Side-chain requirements of a nanobody designed against YtxJ

An isoleucine on a helix of YtxJ, a bacillithiol system redox-active protein from Bacteroidota, lies at the centre of the site considered here, ringed by hydrophobic side chains of the starting nanobody. All the structures and binding effects that follow, however plausible, are predictions rather than measurements.

Target sequence: MDWNYINQLSELEAAIKLSEDKPVLLFKHSTRCSISTGALSRLERKWETETGKKVTPYFLDLIRYRQLSDAIAIQTGVQHESPQLIVLHKGKVLYSASHNGIVYDEIIESLHAA

Starting nanobody sequence: DVQLVESGGGLVQPGGSLRLSCAASGFTLSDYLIGWFRQAPGKEREFIGAIQWENGAPYYAISERGRFTISRDNSKNTLYLQMNSLRPEDTAVYYCAAGRWVDEGGTRYPEIHYWGQGTLVTVSS

The two are predicted to dock like this:
């Protein structure tokens, strides 16, 4: 997987804007949480090159960037959880899941419904 | 007493502009998110955007397409919503709301504490 890292508010806003054209995936990761590491590992194992053509993946480090986490919660209406994965397209949340509920096949299915 | 009072609603033609105001009184705003919601007839209340009052940073719902601008005047404790390029689907009652962050069991969300009474915006030719 080729992650695009979000480290500041301007990068988050750019990703949300790009979601008007192509779906974007926001992965909120906690480096201090084994559940988050496991979710990341499962996602990366199943990820295919074809998937990257359908959705742009963004990575956020929740330990360092609480302000970004707050911005995501306000702007999407999805309450903060850690880890959390949110798929955005055309001003809508197509998929959201947290902890062990983050499932690659469900993410792919949400893109077909787009 | 805490109050949020909206004003500036009315009838406007499609393509027009309108600025709404929300005057806040009776509390210290520095810990609050203060923002705008709207409710069209027969629809759920919809978030538009909010300002983190302490630093003035605006946050917009991901569905917002850049026609609306939120700003504040800290000296007047007033929040504004500038609406441009109005469309008939923008017809709704517009509400001001104030909320604070809550952390509960690893979940973090804004909890709305106060609502204004609303101001009606009608977009019609």
């Amino acid at each position: 997987m080729d992650w695009n890292y979000i480290n500041q508010l301007s990068e988050l806003e750019a990703a949300i804007k790009l979601s008007e054209d192509k779906p974007v995936l926001l992965f909120k990761h906690s480096t201090r949480c084994s559940i988050s590491t496991g979710a990341l590992s499962r996602l990366e194992r199943k990820w295919e090159t074809e998937t990257g053509k359908k959705v742009t993946p963004y990575f956020l480090d929740l330990i360092r960037y609480r302000q970004l986490s707050d911005a995501i919660a306000i702007q999407t209406g999805v309450q903060h959880e850690s880890p959390q994965l949110i798929v955005l397209h055309k001003g809508k949340v197509l998929y959201s899941a947290s902890h062990n509920g983050i499932v690659y096949d469900e993410i792919i299915e949400s893109l077909h419904a787009a | 007493d805490v109050q949020l009072v909206e004003s500036g609603g009315g009838l406007v033609q499609p393509g027009g502009s309108l600025r709404l105001s929300c005057a806040a009184s009776g509390f210290t705003l520095s810990d609050y998110l203060i923002g705008w919601f709207r409710q069209a007839p027969g629809k759920e209340r919809e978030f538009i955007g909010a300002i983190q009052w302490e630093n003035g940073a605006p946050y917009y719902a991901i569905s917002e397409r850049g026609r609306f601008t939120i700003s504040r005047d800290n000296s007047k404790n007033t929040l504004y919503l500038q609406m441009n390029s109005l469309r008939p689907e923008d017809t709704a009652v517009y509400y001001c709301a104030a909320g604070r962050w809550v952390d509960e069991g690893g979940t973090r969300y804004p909890e709305i504490h106060y609502w204004g009474q609303g101001t009606l915006v009608t977009v019609s030719s």

Numbering runs sequentially along each chain and follows no antibody scheme. The central isoleucine is target I74, surrounded by binder L33 in CDR1, F47 in the framework, Y59 in CDR2 and W101 in CDR3. Binder framework residues I62 and R65 extend the interface, while CDR3 residues T107, R108 and Y109 lie along the target loop from Q79 to E81. Each trial edits the parent sequence, meaning the best nanobody so far, and is judged against it.

1. Editing Y to H at position 59, G to L at 106, T to Y at 107 and R to T at 108 is predicted to be very harmful. In the parent sequence, T107 hydrogen-bonds to target E81 and R108 forms a salt bridge with target D70. The variant has no reliable pose. Threonine cannot replace that charge pair, but no edit can be blamed separately.

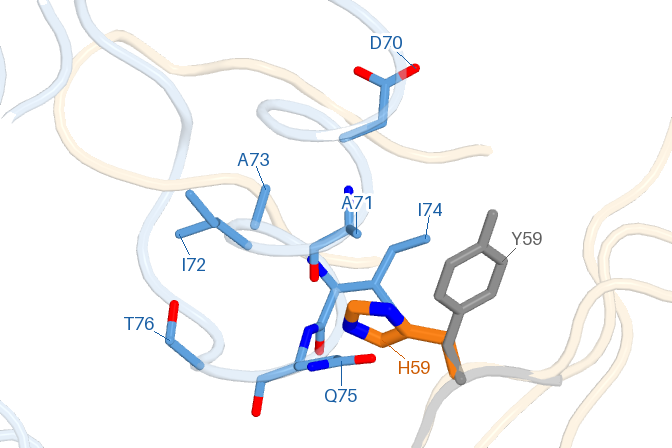
Y to H at position 59, overlaid on the parent pose near target A71 and I74, with the old side chain gray, the new one orange and target residues blue. Here and below, any dashes link polar atoms that lie close in one sampled model; the text counts only contacts that most of the models share.

2. The single edit P to K at position 110 is predicted to be strongly harmful. This CDR3 proline has no lasting contact with the target, so contacts do not explain why the variant cannot be placed with confidence. Its ring may restrain the backbone that presents binder residues 107 to 109.

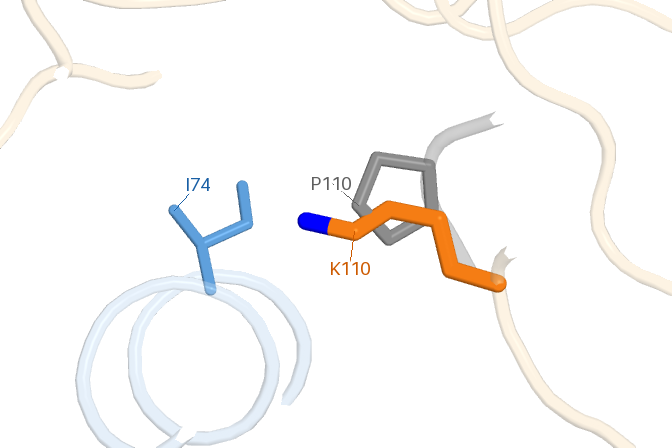
P to K at position 110, with target I74.

3. For L to V at position 33, the predicted effect is very harmful. Binder L33 rests against target I74, and with valine the binding arrangement becomes uncertain. Valine is also hydrophobic but is shorter and branches nearer the backbone, suggesting that reach and shape matter here.

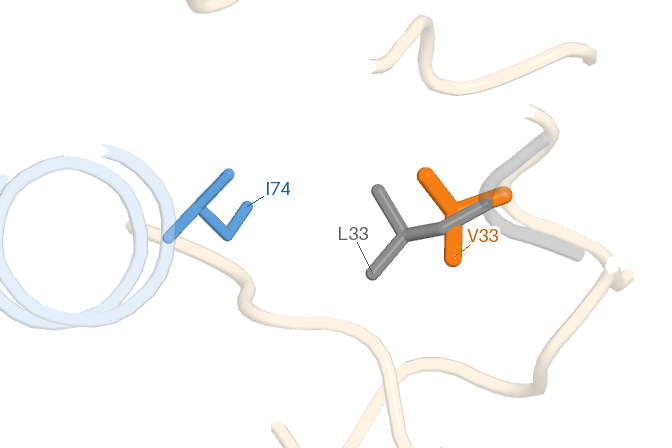
L to V at position 33, overlaid on the parent pose beside target I74.

4. Together, L to Y at position 33, Y to W at 59, W to K at 101 and R to K at 108 are predicted to be severely harmful. The original residues at 33, 59 and 101 all touch target I74. Larger rings and a new charge may disturb this hydrophobic cluster, although no dependable complex emerges to show how.

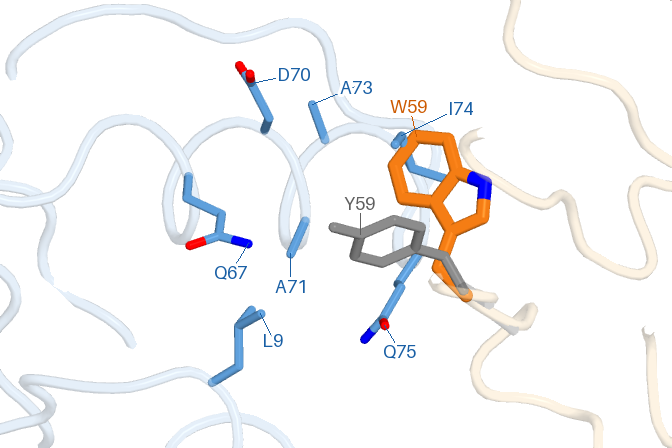
Y to W at position 59, overlaid on the parent pose near target L9, A71 and I74.

5. This trial combines Y to M at position 59, W to Y at 101, T to Q at 107 and R to N at 108, and is predicted to be very harmful. Binder W101 and R108 originally meet target D70, through packing and charge respectively. A smaller ring and a neutral amide could loosen that region, but their contacts remain unresolved.

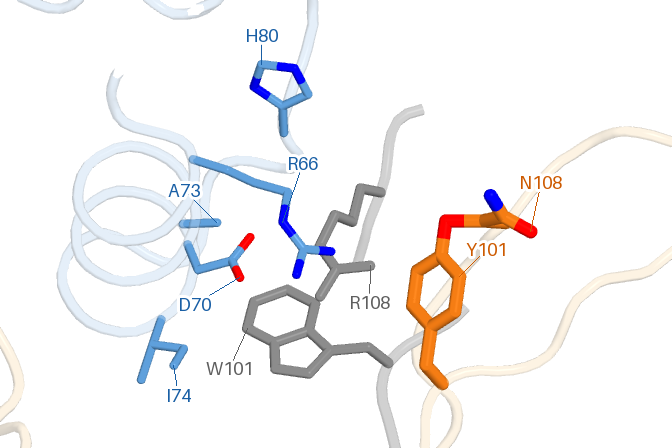
W to Y at position 101 and R to N at 108, overlaid on the parent pose near target D70, I74 and H80.

6. A variant with L to D at position 33, T to S at 107, E to K at 111 and H to V at 113 carries edits predicted to be highly harmful. Binder E111 and H113 make no steady target contact, whereas L33 touches target I74. A carboxylate would probably suit that nonpolar neighbour poorly, though the edit is not isolated and the pose is uncertain.

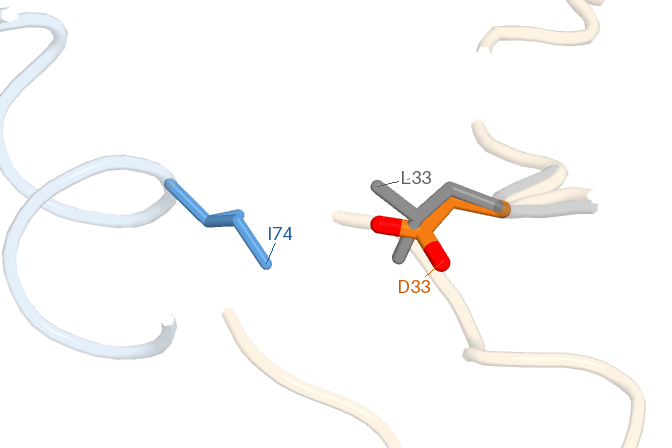
L to D at position 33, overlaid on the parent pose beside target I74.

7. Alone, Y to L at position 109 is predicted to be harmful, though less so than the preceding edits. Binder Y109 lies against target Q79, and the leucine variant lacks a convincing pose. A branched, wholly nonpolar side chain may be a poorer partner for the glutamine.

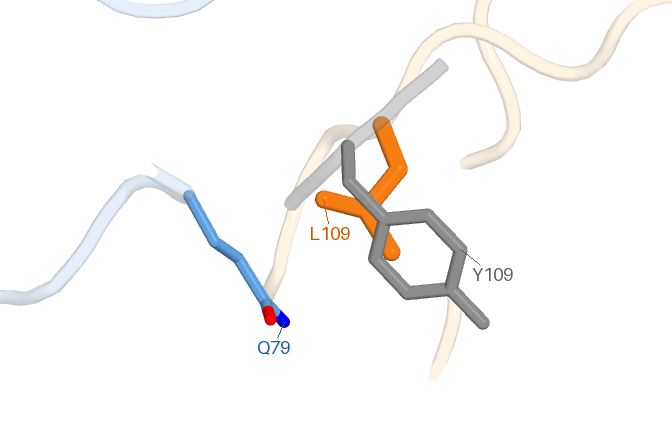
Y to L at position 109, with target Q79.

8. When Y to V at position 59, W to N at 101 and T to I at 107 accompany Y to L at 109, the set is predicted to be very harmful. No clear binding mode remains. The smaller residues at 59 and 101 would cover less of target I74, and isoleucine lacks the hydroxyl that binder T107 can offer target E81.

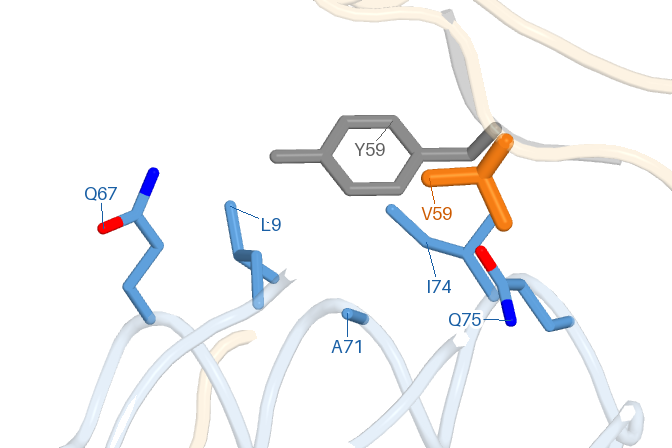
Y to V at position 59, overlaid on the parent pose near target A71, I74 and Q75.

9. By itself, W to N at position 101 is predicted to be strongly harmful. The tryptophan spans target D70, A73 and I74, while asparagine yields no trustworthy placement. A short polar amide probably cannot cover this stretch of helix, which could also account for much of the loss in trial 8.

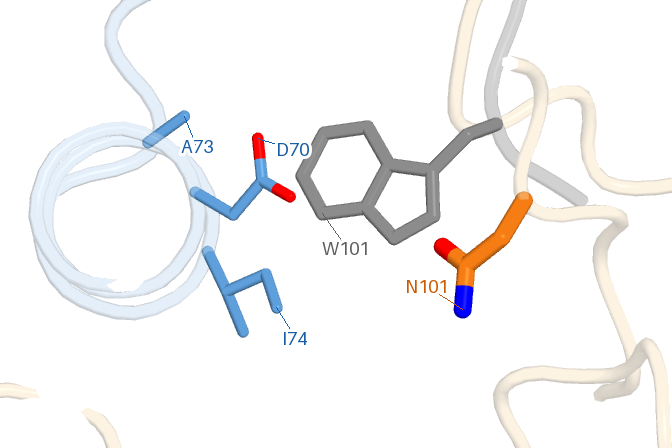
W to N at position 101, overlaid on the parent pose with target D70, A73 and I74.

10. The edits L to P at position 33, I to T at 34, E to D at 104 and T to S at 107 are predicted to be very harmful. Of the residues replaced, only L33 and T107 steadily engage the target, at I74 and at Q79 and E81 respectively. Serine keeps a hydroxyl, whereas proline may distort CDR1, but the variant's geometry is undetermined.

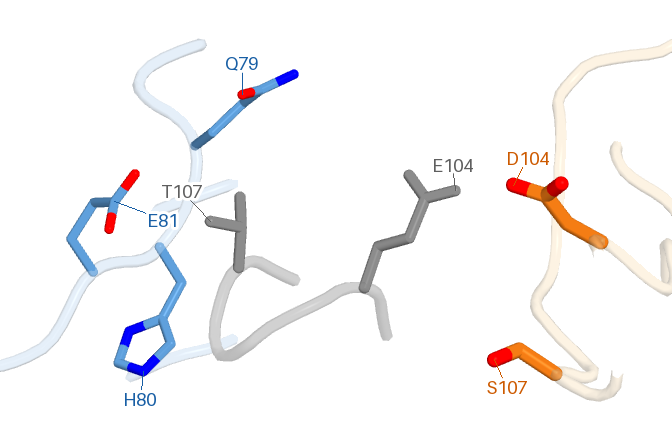
T to S at position 107 and E to D at 104, overlaid on the parent pose near target Q79, H80 and E81.

11. Here L to P at position 33 and T to S at 107 join E to Y at 104 and G to D at 106, a combination predicted to be severely harmful. Binder G106 only grazes target H80, and its replacement cannot be reliably located. The edits shared with trial 10 may be responsible, so little follows about the others.

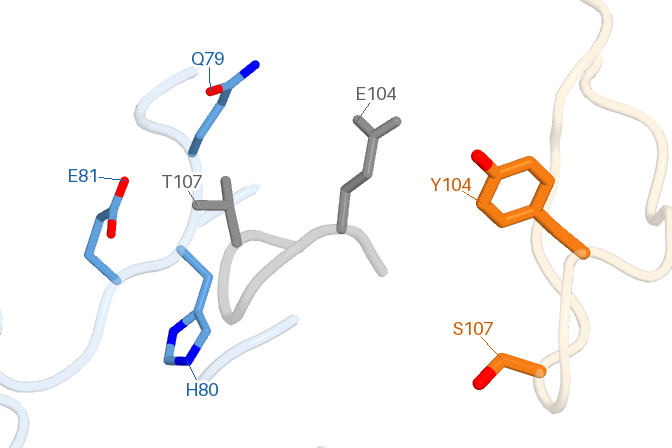
T to S at position 107 and E to Y at 104, overlaid on the parent pose near target Q79, H80 and E81.

12. Changing Y to V at position 59, W to P at 101, R to S at 108 and Y to Q at 109 is predicted to be highly harmful. The edits remove aromatic cover from target I74 and the positive partner from target D70. Either loss might explain the absence of a well-defined complex.

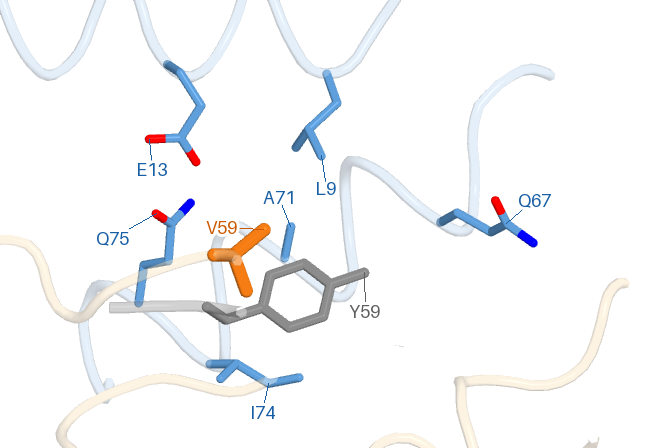
Y to V at position 59, with target L9, A71, I74 and Q75.

13. In isolation, L to P at position 33 is predicted to be very harmful. Leucine's contact with target I74 gives way to an uncertain pose, so this edit could suffice to explain trials 10 and 11. Like valine, proline lacks leucine's reach, and it also removes a backbone hydrogen-bond donor.

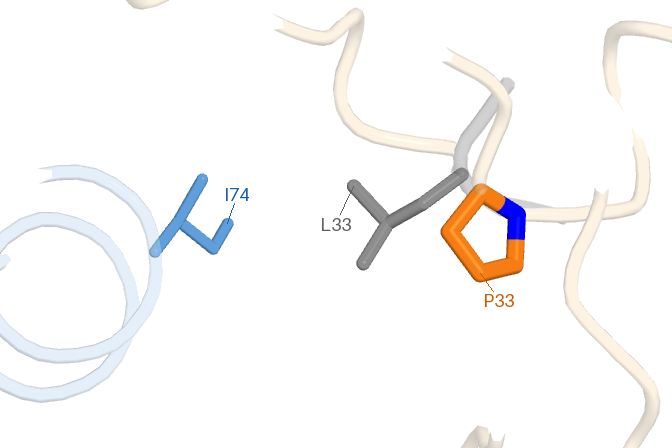
L to P at position 33, overlaid on the parent pose beside target I74.

14. A charge reversal, R to D at position 108, is predicted to be strongly harmful. The arginine pairs with target D70 and lies against target H80, with which it shares a backbone hydrogen bond. Aspartate gives no settled pose. Repulsion from D70 plausibly outweighs any benefit of removing a positive charge near target R66.

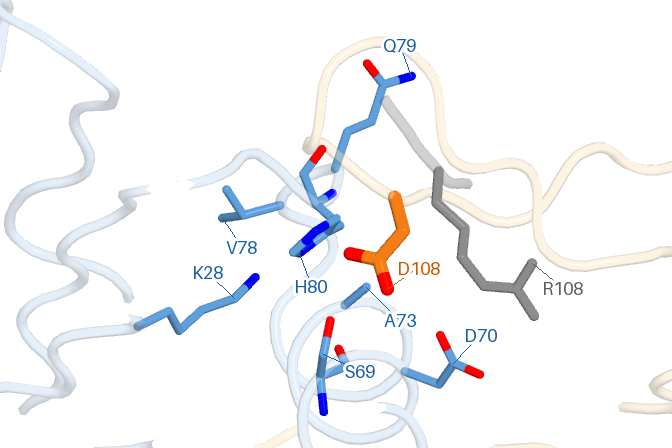
R to D at position 108, overlaid on the parent pose near target D70, Q79 and H80.

15. Taken as a group, Y to F at position 59, W to L at 101, T to I at 107 and Y to K at 109 are predicted to be very harmful. The positions that faced target I74 stay hydrophobic, yet the nanobody cannot be placed securely. Altered shape or loss of the hydrogen bond to target E81 may contribute.

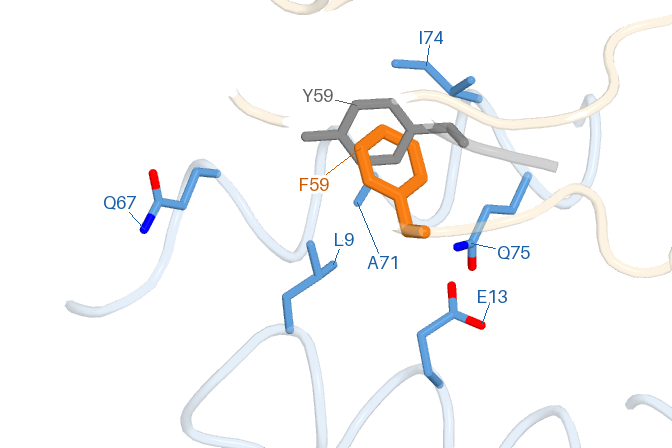
Y to F at position 59, with target L9, A71, I74 and Q75.

16. On its own, R to K at position 108 is predicted to be severely harmful. Lysine keeps the charge but does not reliably reproduce arginine's arrangement against target D70 and H80. This suggests a need for the flat guanidinium group and its hydrogen-bonding geometry. The parent sequence is still the starting nanobody.

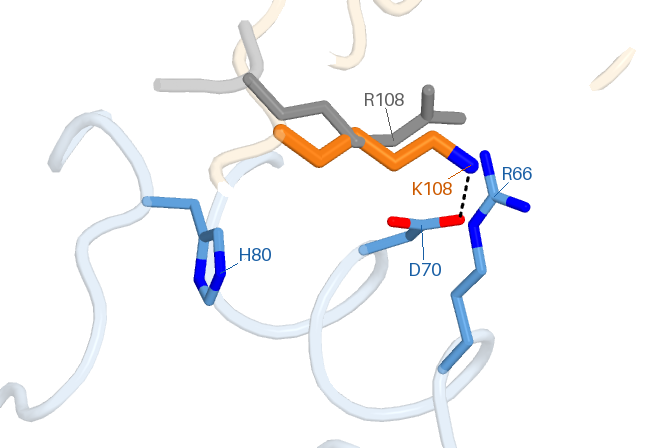
R to K at position 108, with target R66, D70 and H80.

17. Editing A to V at position 57, D to Q at 103, G to D at 106 and Y to K at 109 is predicted to be very helpful. Where glycine only brushed target H80, binder D106 hydrogen-bonds to target H99 and the backbone of target S82. Binder V57 and Q103, at positions previously without steady contact, lightly touch target L9 and R66 respectively, and K109 keeps the contact with target Q79. Elsewhere, binder Y59 gains packing against target L9, and binder R108 is no longer close to the like charge of target R66. The new hydrogen bonds are a plausible contributor, but no edit is isolated. All four enter the parent sequence.

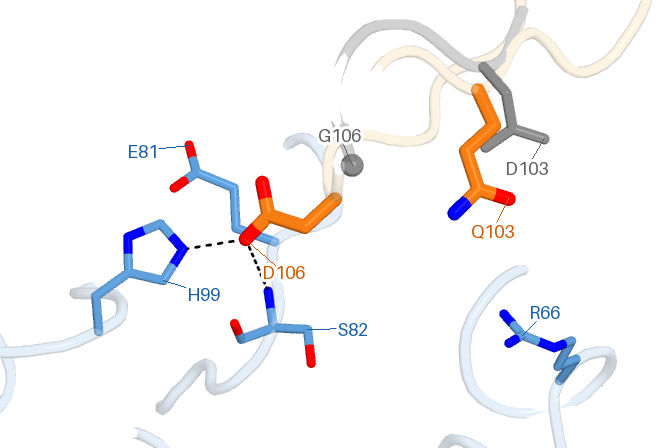
G to D at position 106 and D to Q at 103, with target R66, E81, S82 and H99.

18. The single edit W to M at position 101 is predicted to be strongly helpful, and is carried forward. Methionine lies against target D70 and I74, as tryptophan does in the parent sequence, while binder R108 loses its packing against D70 but keeps the salt bridge. These contacts do not explain the gain. A flexible nonpolar chain may fit the helix better than a rigid indole, while giving cover that asparagine cannot.

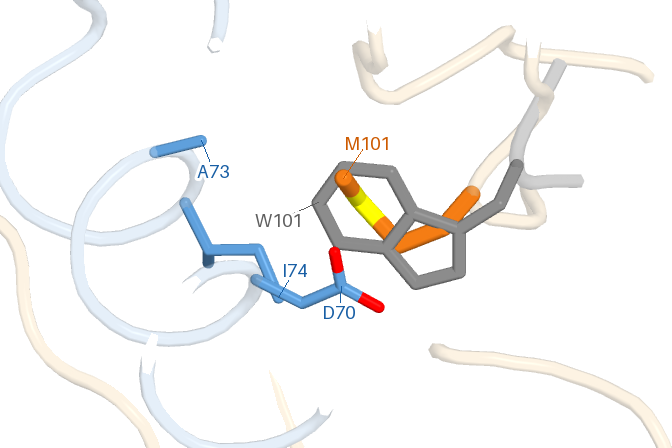
W to M at position 101, with target D70, A73 and I74.

19. Combining P to I at position 58 with M to W at 101, D to G at 106 and K to Y at 109 is predicted to be very harmful. Neither residue at 58 steadily meets the target, and tryptophan touches target D70 and I74 as methionine does. Binder D106 by now only skims target H80, E81 and S82, and glycine retains just the light touch on H80. Tyrosine at 109 has less contact with target Q79 than lysine, and binder Y59 loses target L9, although R108 regains packing against target D70. Trial 18 suggests that restoring tryptophan explains part of the loss. None of these edits is kept.

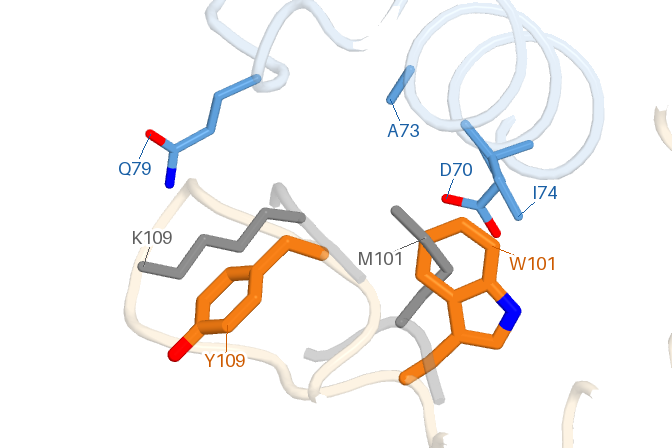
M to W at position 101 and K to Y at 109, with target D70, A73, I74 and Q79.

The best design is that of trial 18, which carries V57, M101, Q103, D106 and K109. Its interface is modelled with confidence, and it is predicted to bind far better than the starting nanobody.

Final nanobody sequence: DVQLVESGGGLVQPGGSLRLSCAASGFTLSDYLIGWFRQAPGKEREFIGAIQWENGVPYYAISERGRFTISRDNSKNTLYLQMNSLRPEDTAVYYCAAGRMVQEGDTRKPEIHYWGQGTLVTVSS

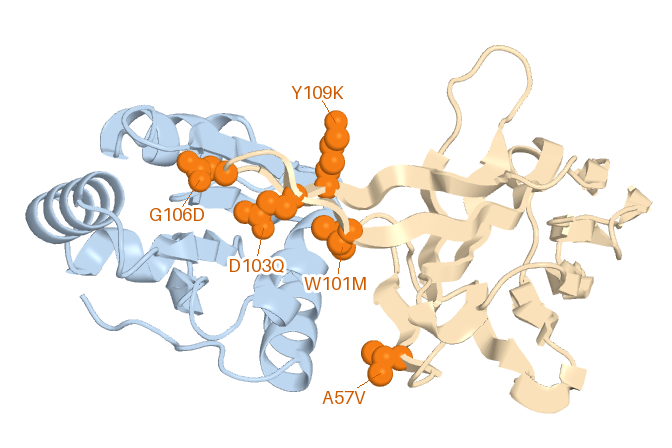
The final complex, with the target pale blue, the binder pale orange and side chains that differ from the start as orange spheres.

The predictions favor a binder that encloses target I74 with well-fitted hydrophobic side chains: leucine at 33, phenylalanine at 47, tyrosine at 59 and methionine in preference to tryptophan at 101. Along the target loop they favor arginine at 108, which links target D70 to the backbone of target H80, flanked by binder T107 and K109 against target Q79. Binder V57, Q103, D106 and K109 are supported only as a group, and the hydrogen bonds of D106 do not persist in the final model. Positions 59 and 107 are never edited alone, so their preferences are less certain.

The framework also carries the modelled interface. Binder I62 sits among target I16, Q75, T76, G91 and K92, the backbones of binder Y60 and I62 hydrogen-bond to target Q75, and binder R65 pairs with target E20. Like F47, these residues are untested by edits.

The predictions argue against shortening the binder's leucine at 33, placing a small polar residue at 101, exchanging arginine at 108 even for lysine, introducing leucine at 109, or replacing the proline at 110 with lysine.